Target, a eukaryotic HIT domain-containing protein: MADSEKEATEAPTIFDKIIKKEIPSTVVYEDDKVLAFRDIAPQAPTHILIIPKIKDGLSGLSKAEERHVEILGHLLYIAKLVAKQEGLGDGFRIVINDGNDAGQSVYHLHVHLLGGRQMNWPPG

Starting nanobody: QLQLVESGGGLVQAGGSLRLSCTASGSTPPMGWFRQGPGKEREFVAYIFLADGSTYYADSVKGRFTISRDNAKNTLYLQMNSLKSEDTAVYYCAAANSWSLTGAVWGKGTRVTVSS

Predicted complex (target, then binder):
Amino acid sequence: MADSEKEATEAPTIFDKIIKKEIPSTVVYEDDKVLAFRDIAPQAPTHILIIPKIKDGLSGLSKAEERHVEILGHLLYIAKLVAKQEGLGDGFRIVINDGNDAGQSVYHLHVHLLGGRQMNWPPG
Amino acid sequence: QLQLVESGGGLVQAGGSLRLSCTASGSTPPMGWFRQGPGKEREFVAYIFLADGSTYYADSVKGRFTISRDNAKNTLYLQMNSLKSEDTAVYYCAAANSWSLTGAVWGKGTRVTVSS
Repeated sequence: MADSEKEATEAPTIFDKIIKKEIPSTVVYEDDKVLAFRDIAPQAPTHILIIPKIKDGLSGLSKAEERHVEILGHLLYIAKLVAKQEGLGDGFRIVINDGNDAGQSVYHLHVHLLGGRQMNWPPG
Repeated sequence: QLQLVESGGGLVQAGGSLRLSCTASGSTPPMGWFRQGPGKEREFVAYIFLADGSTYYADSVKGRFTISRDNAKNTLYLQMNSLKSEDTAVYYCAAANSWSLTGAVWGKGTRVTVSS
């Protein structure tokens, strides 16, 4: 019988279509493991989504295992590179939402990079 | 406040058809259909861009399902043809203007059960 956990971690999301270039997006960085692209309705002057190209069970941060340490580190590193490319020297915020209470709606791990204005505190 | 109400779910035999509706009470139109099967995470089904009307579908439903909208009624539709048992799920619509669905409003869902 099919493993329901395996099937759930491979559930298609709209990001699958973006990775395959079937939905047009404004890509700002891409390598063999990571894609970074602009959101279509940004919440800040800079709003970029940074995602692993291979989901590998990463429907959210809470699903991460030790084998994912390298891709998680790479995601954060790319966020830093993209922030510099976007001219966010005065500061930026990254957000990873995990689960319903955090407002996660696409179950494919993604890092929000937000900047280009004063960010509010507290978050949320 | 924006609220979304789905309707049109039910029990149907494999090979059959259903049409789902989702009506929004506010100005942000619904734009996507999603579903959640038993023991599974919510998955993408279909999406329609407001700006140009372009439509996008999950591979598993392409050719069988059609998304459309009625702007005058602020209503999103999903025509589901050639239904299979694996289409059994609770179907949700969403209103959001972002790829991440950040700040999305979701309906409560409408159940579709496909019997073999």

The site spans a hydrophobic patch (target I14, I18, I23, F37 and I40), the acidic D39, and a more polar region around target S105, H110 and H112. Numbering is sequential along each chain, and residues belong to the binder unless marked as the target's. All structures and outcomes here are computed, not measured, however plausible they look.

The first mutant combines F49->Q, Y56->W and T102->Q. In the starting baseline, F49 rests on target I23, Y56 covers target I23 and P24, and T102 grazes target H112. The edits severely compromise predicted affinity. No reliable pose emerges, perhaps partly because glutamine puts a polar group against a hydrophobic surface.

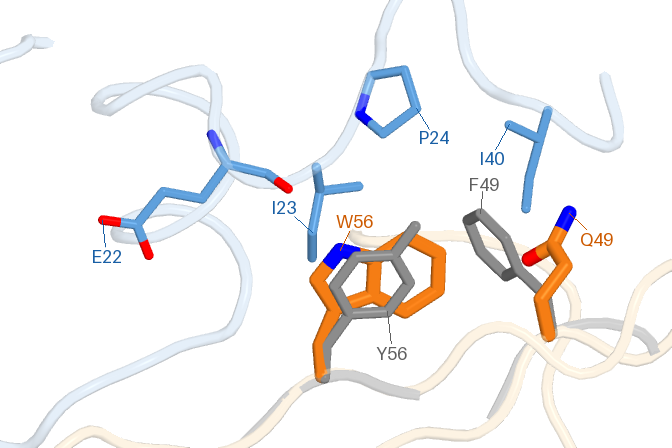
Y56->W and F49->Q laid onto the earlier pose, with old side chains gray, new ones orange, and target E22, I23, P24 and I40 blue. Throughout, dashed lines are the polar contacts of just the one model drawn; the text counts only contacts that most of the models share.

Y56->F removes a hydroxyl near target I23 and P24, while S100->M and T102->R lengthen residues beside target L49 and H112, respectively. Affinity is estimated to be far below the baseline's. The binder cannot be placed with confidence, and the longer side chains may lack room.

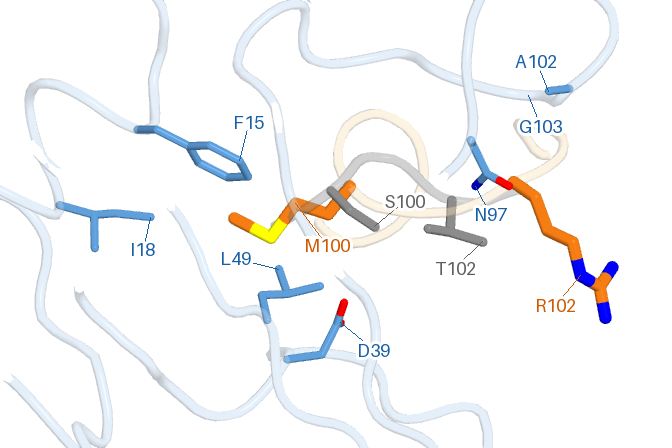
S100->M and T102->R with target F15, L49, N97 and G103.

N97->E, W99->L and L101->F alter the third binding loop. N97 shares a backbone hydrogen bond with target A41, W99 spans the hydrophobic patch, and L101 meets target S105 and V106. The prediction is an improvement, and all three edits enter the baseline. L99 touches target I18 and I40, F101 keeps the backbone bond to target S105, and S98 gains a hydrogen bond to target D39, while E97 makes little contact. The loop may settle better, though no single edit can be credited.

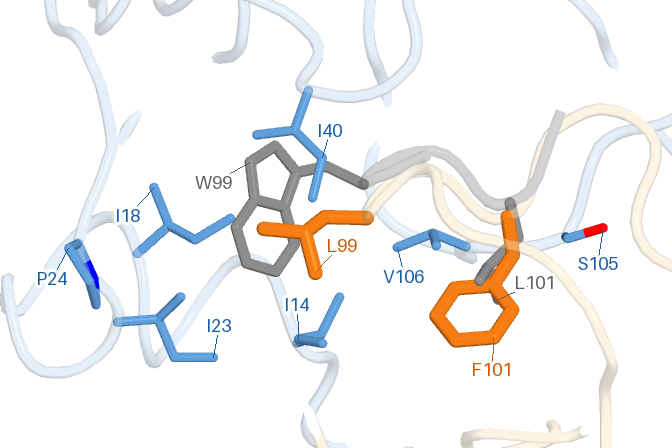
W99->L and L101->F with target I18, I40, S105 and V106.

E97->F, S98->D and L99->V replace a glancing contact with target I40 and A41, the bond to target D39, and packing against target I18 and I40. Modelled affinity suffers badly, and the pose is unresolved. An aspartate facing target D39 could turn a hydrogen bond into charge repulsion.

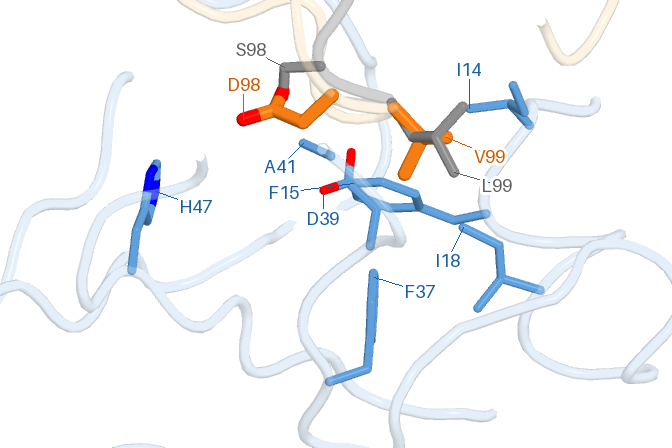
L99->V and S98->D with target I18, F37 and D39.

Y47->F, F49->I and Y56->M change three aromatics: Y47 lies on target I14, F49 on target I23 and I40, and Y56 on target E22, I23 and P24. Estimated affinity is much lower than the baseline's. No dependable complex results; flat rings at 49 and 56 may cover this surface better than aliphatic chains.

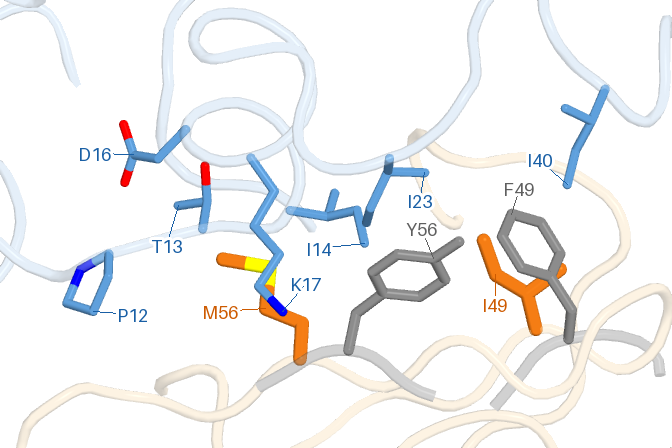
Y56->M and F49->I with target I14, K17, I23 and I40.

Next come F49->M, E97->D and F101->Y. F49 contacts target I23 and I40, E97 skims target I40 and A41, and F101 leans on target V106. In summary, a large predicted setback. With the pose uncertain, contacts cannot say which edit is responsible.

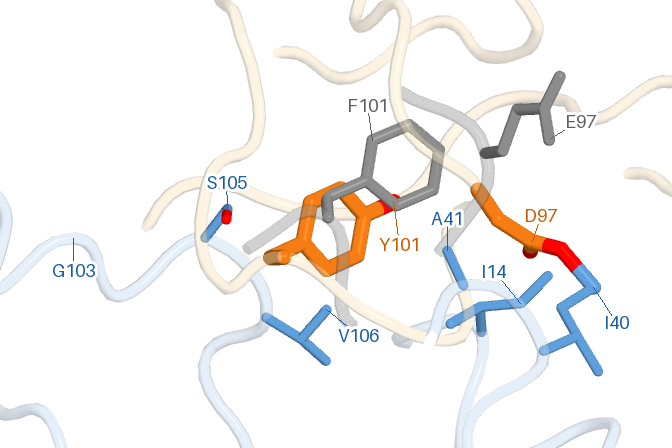
F101->Y and E97->D with target I40, A41, S105 and V106.

F49->N puts an amide where a ring meets target I23 and I40, and F101->W enlarges the ring beside target V106. The pair sharply reduces computed affinity. There is no credible pose, which could reflect lost hydrophobic packing, crowding, or both.

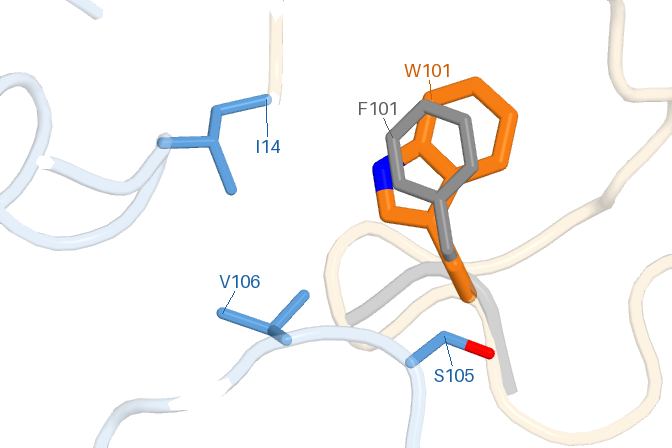
F101->W with target I14, S105 and V106.

F101->W is also paired with L99->I, changing the residues against target V106 and target I18 and I40, respectively. Affinity is expected to fall far short of the baseline's, and placement is again unreliable. Tryptophan is common to this mutant and the previous one, so its bulk is a suspect.

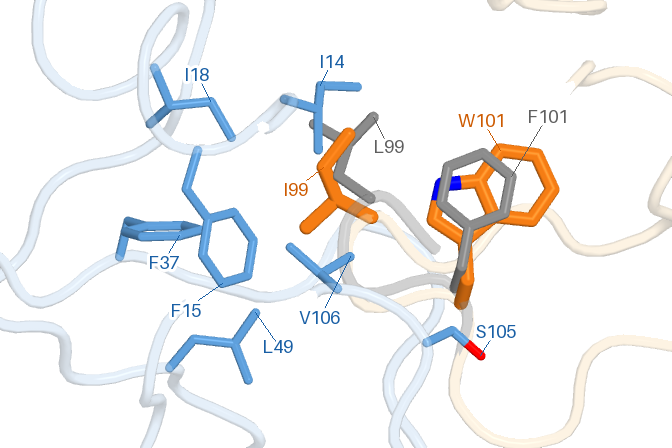
L99->I and F101->W with target I14, I18, F37 and V106.

L99->F and F101->L swap the side chains at those same contacts. The predicted change is neutral, and the baseline stays. F99 spreads over target I18, I23, S25, F37, D39 and I40, and S100 reaches target L49, but S98 loses its bond to target D39. Gains and losses may cancel, so broader contact need not mean a better design.

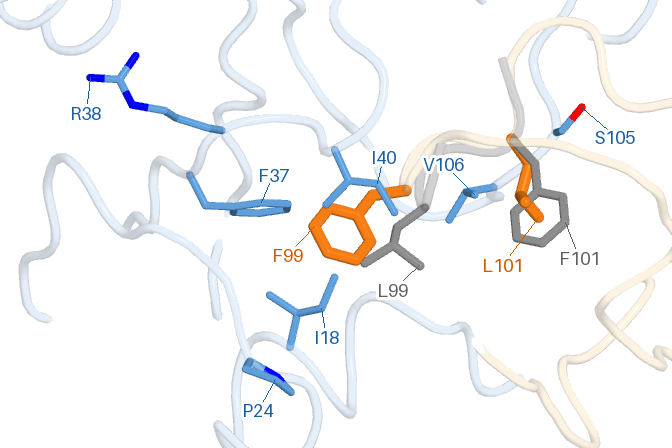
L99->F and F101->L with target I18, F37, I40 and V106.

Y56->F, S98->D and L99->F alter the ring over target I23 and P24, the serine bonded to target D39, and the leucine on target I18 and I40. Together they greatly weaken predicted binding. No pose is convincing, and repulsion between D98 and target D39 is again plausible.

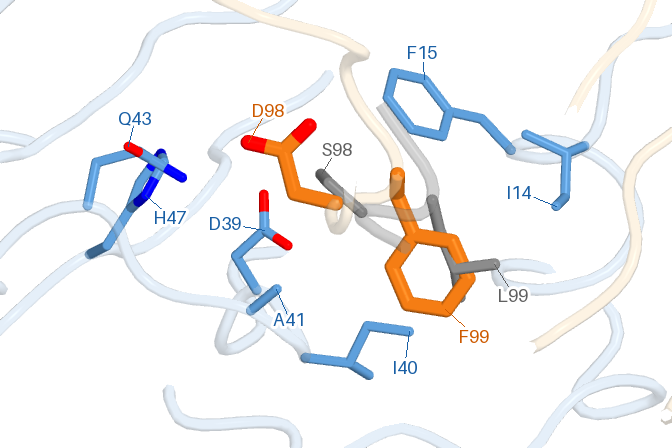
L99->F and S98->D with target I14, D39 and I40.

P30->L, E97->N and T102->D change lightly engaged residues. P30 has no steady contact, E97 brushes target I40 and A41, and T102 just reaches target N97, G103 and H112. Estimated affinity is higher than the baseline's, and all three are carried forward. L30 now packs against target I40, and N97 restores the backbone bond to target A41. D102 hydrogen-bonds to target N97, H110 and H112, whose donor groups probably suit a carboxylate. L99 adds contact with target F37 and a backbone bond to target D39, while E43 and F44 let go of target P12. The edits' separate shares are unknown.

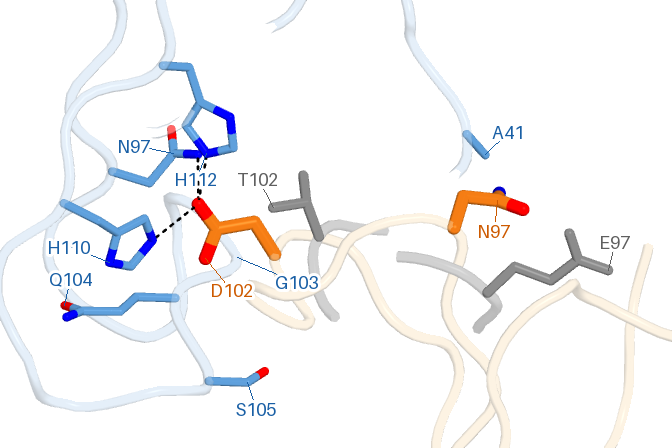
T102->D and E97->N with target A41, N97, H110 and H112.

S98->K and L99->I replace the serine bonded to target D39 and the leucine against target I18, F37 and I40. The modelled result is a major setback. K98 lies against target Q43 and H47 instead of pairing with the aspartate, and I99 shifts toward target I14. N97 loses its bond to target A41 and S100 leaves target L49, suggesting a disturbed loop.

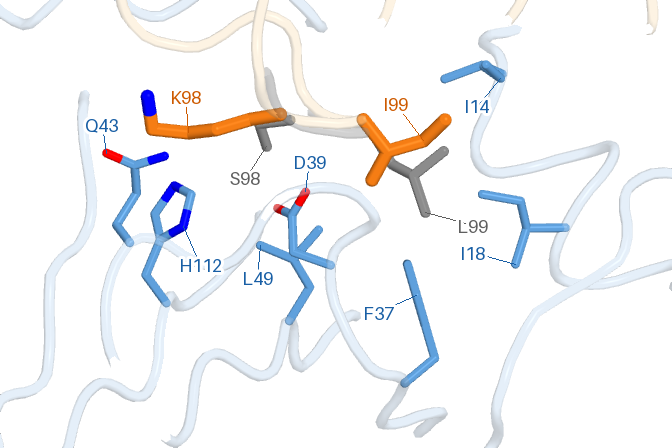
L99->I and S98->K with target I14, F37, D39 and Q43.

L99->M changes that same leucine, while D102->L replaces the partner of target N97, H110 and H112. The combination cuts predicted affinity steeply. M99 keeps target I18 and I40 but misses F37. L102 still touches target H112, but its side chain cannot hydrogen-bond, and the backbone bond between binder G103 and target G103 also goes. Losing this polar network is the likelier cause.

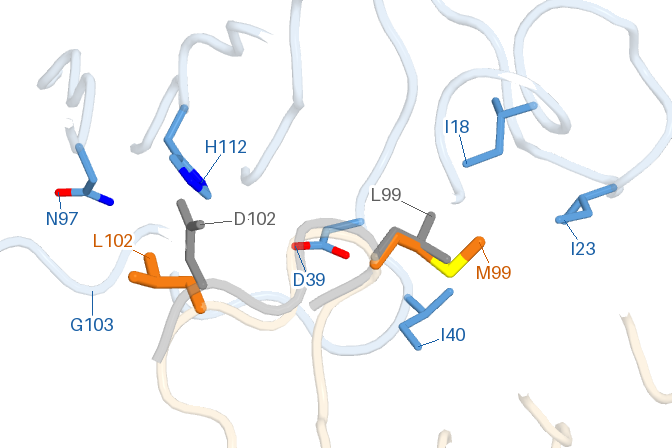
L99->M and D102->L with target I18, I40, N97 and H112.

L30->R, S98->R and G103->E add charges where the baseline meets target I40, D39 and G103, respectively. Computed affinity lands far below the baseline's. No trustworthy pose is found, possibly because long charged chains fit poorly at a hydrophobic contact and in place of two small residues.

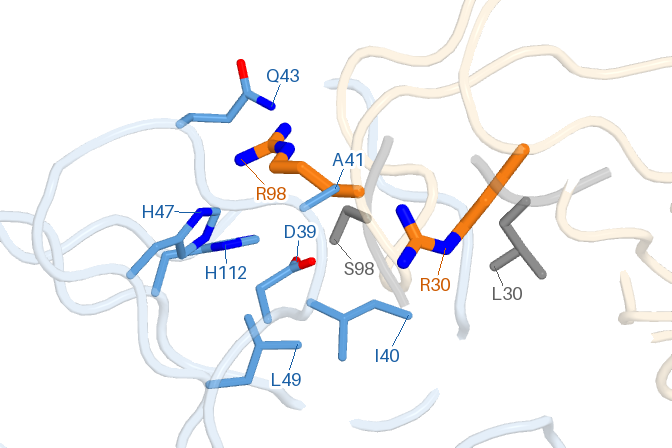
S98->R and L30->R with target D39, I40 and Q43.

Y47->V, S98->V and S100->R affect the ring on target I14, the hydroxyl bonded to target D39, and the serine against target L49 and H110. Overall, a severe predicted setback. The pose is undetermined, so lost packing, a lost hydrogen bond and crowding all remain candidates.

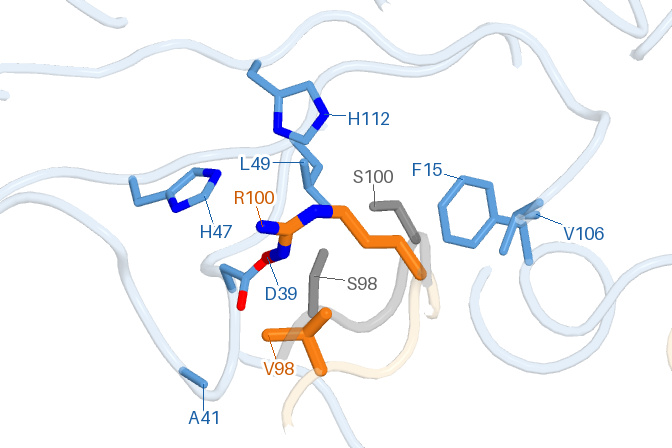
S100->R and S98->V with target D39, L49 and H112.

In M31->N, N97->P and D102->T, the methionine has no stable target contact, the asparagine bonds to the backbone of target A41, and the aspartate engages target N97, H110 and H112. These edits heavily compromise expected affinity. N31 stays unengaged, P97 lacks a backbone NH and loses its bond, and T102 holds only target H112. L30 and L99 also shed contacts, so the damage probably spreads beyond the edited positions.

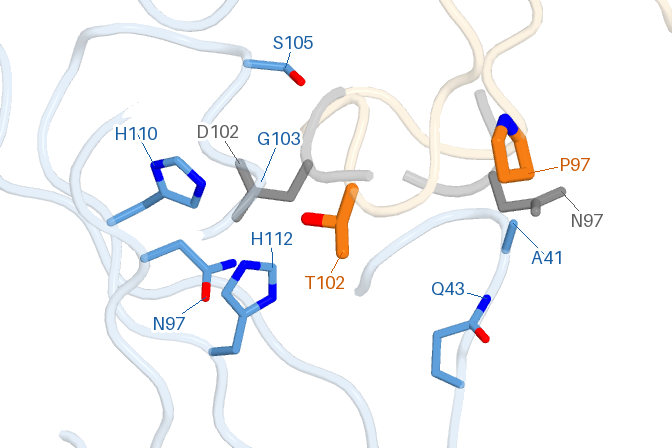
D102->T and N97->P with target A41, N97, H110 and H112.

Y56->F and L99->I modify the ring on target I23 and P24 and the leucine on target I18, F37 and I40. Affinity is estimated to exceed the baseline's, and both are kept. F56 preserves its packing without the hydroxyl. I99 contacts target I14, D39 and I40, F101 reaches target I14, Y57 gains a backbone bond to target K17, and N97 trades its bond to target A41 for one to Q43. Closer packing around target I14 may help. Both edits also occur in poorly ranked mutants, so context matters, and K98 now looks the likelier problem in the S98->K, L99->I pair.

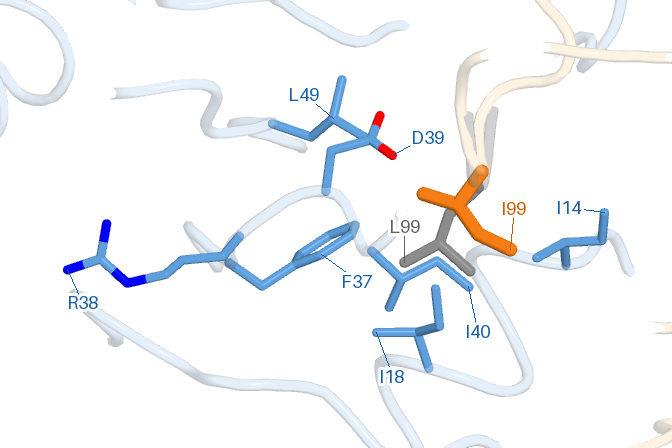
L99->I with target I14, I18, F37, D39 and I40.

This mutant is the best overall, with predicted binding far better than the start's: QLQLVESGGGLVQAGGSLRLSCTASGSTPLMGWFRQGPGKEREFVAYIFLADGSTFYADSVKGRFTISRDNAKNTLYLQMNSLKSEDTAVYYCAAANSISFDGAVWGKGTRVTVSS

It differs from the start by P30->L, Y56->F, W99->I, L101->F and T102->D, and its modelled interface is confident.

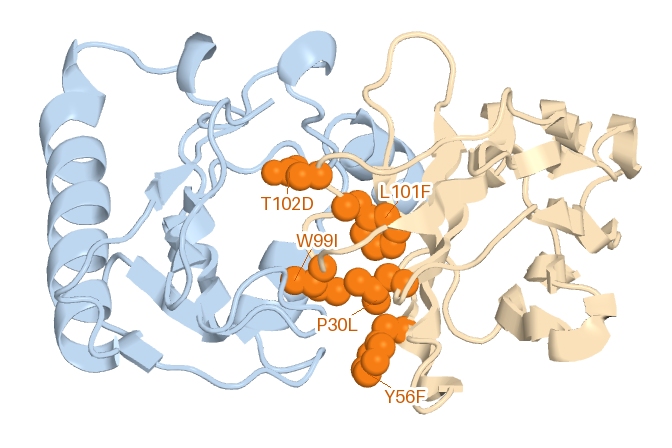
The final complex, with the target pale blue, the binder pale orange, and side chains that differ from the start as orange spheres.

The predictions favor hydrophobic cover beside short, well-placed polar groups. Aromatics at 47, 49 and 56, leucine at 30, isoleucine at 99 and phenylalanine at 101 cover target I14, I23, P24 and I40; position 99 does not need a large ring. The preferred polar set is serine at 98 for target D39, aspartate at 102 for target N97, H110 and H112, and backbone hydrogen bonds from asparagine at 97 and glycine at 103. The predictions disfavor mutants with charge at 98, long side chains at 100, tryptophan at 101, no ring at 49, or loss of the carboxylate at 102. Because every mutant combines edits, each of these preferences remains an inference.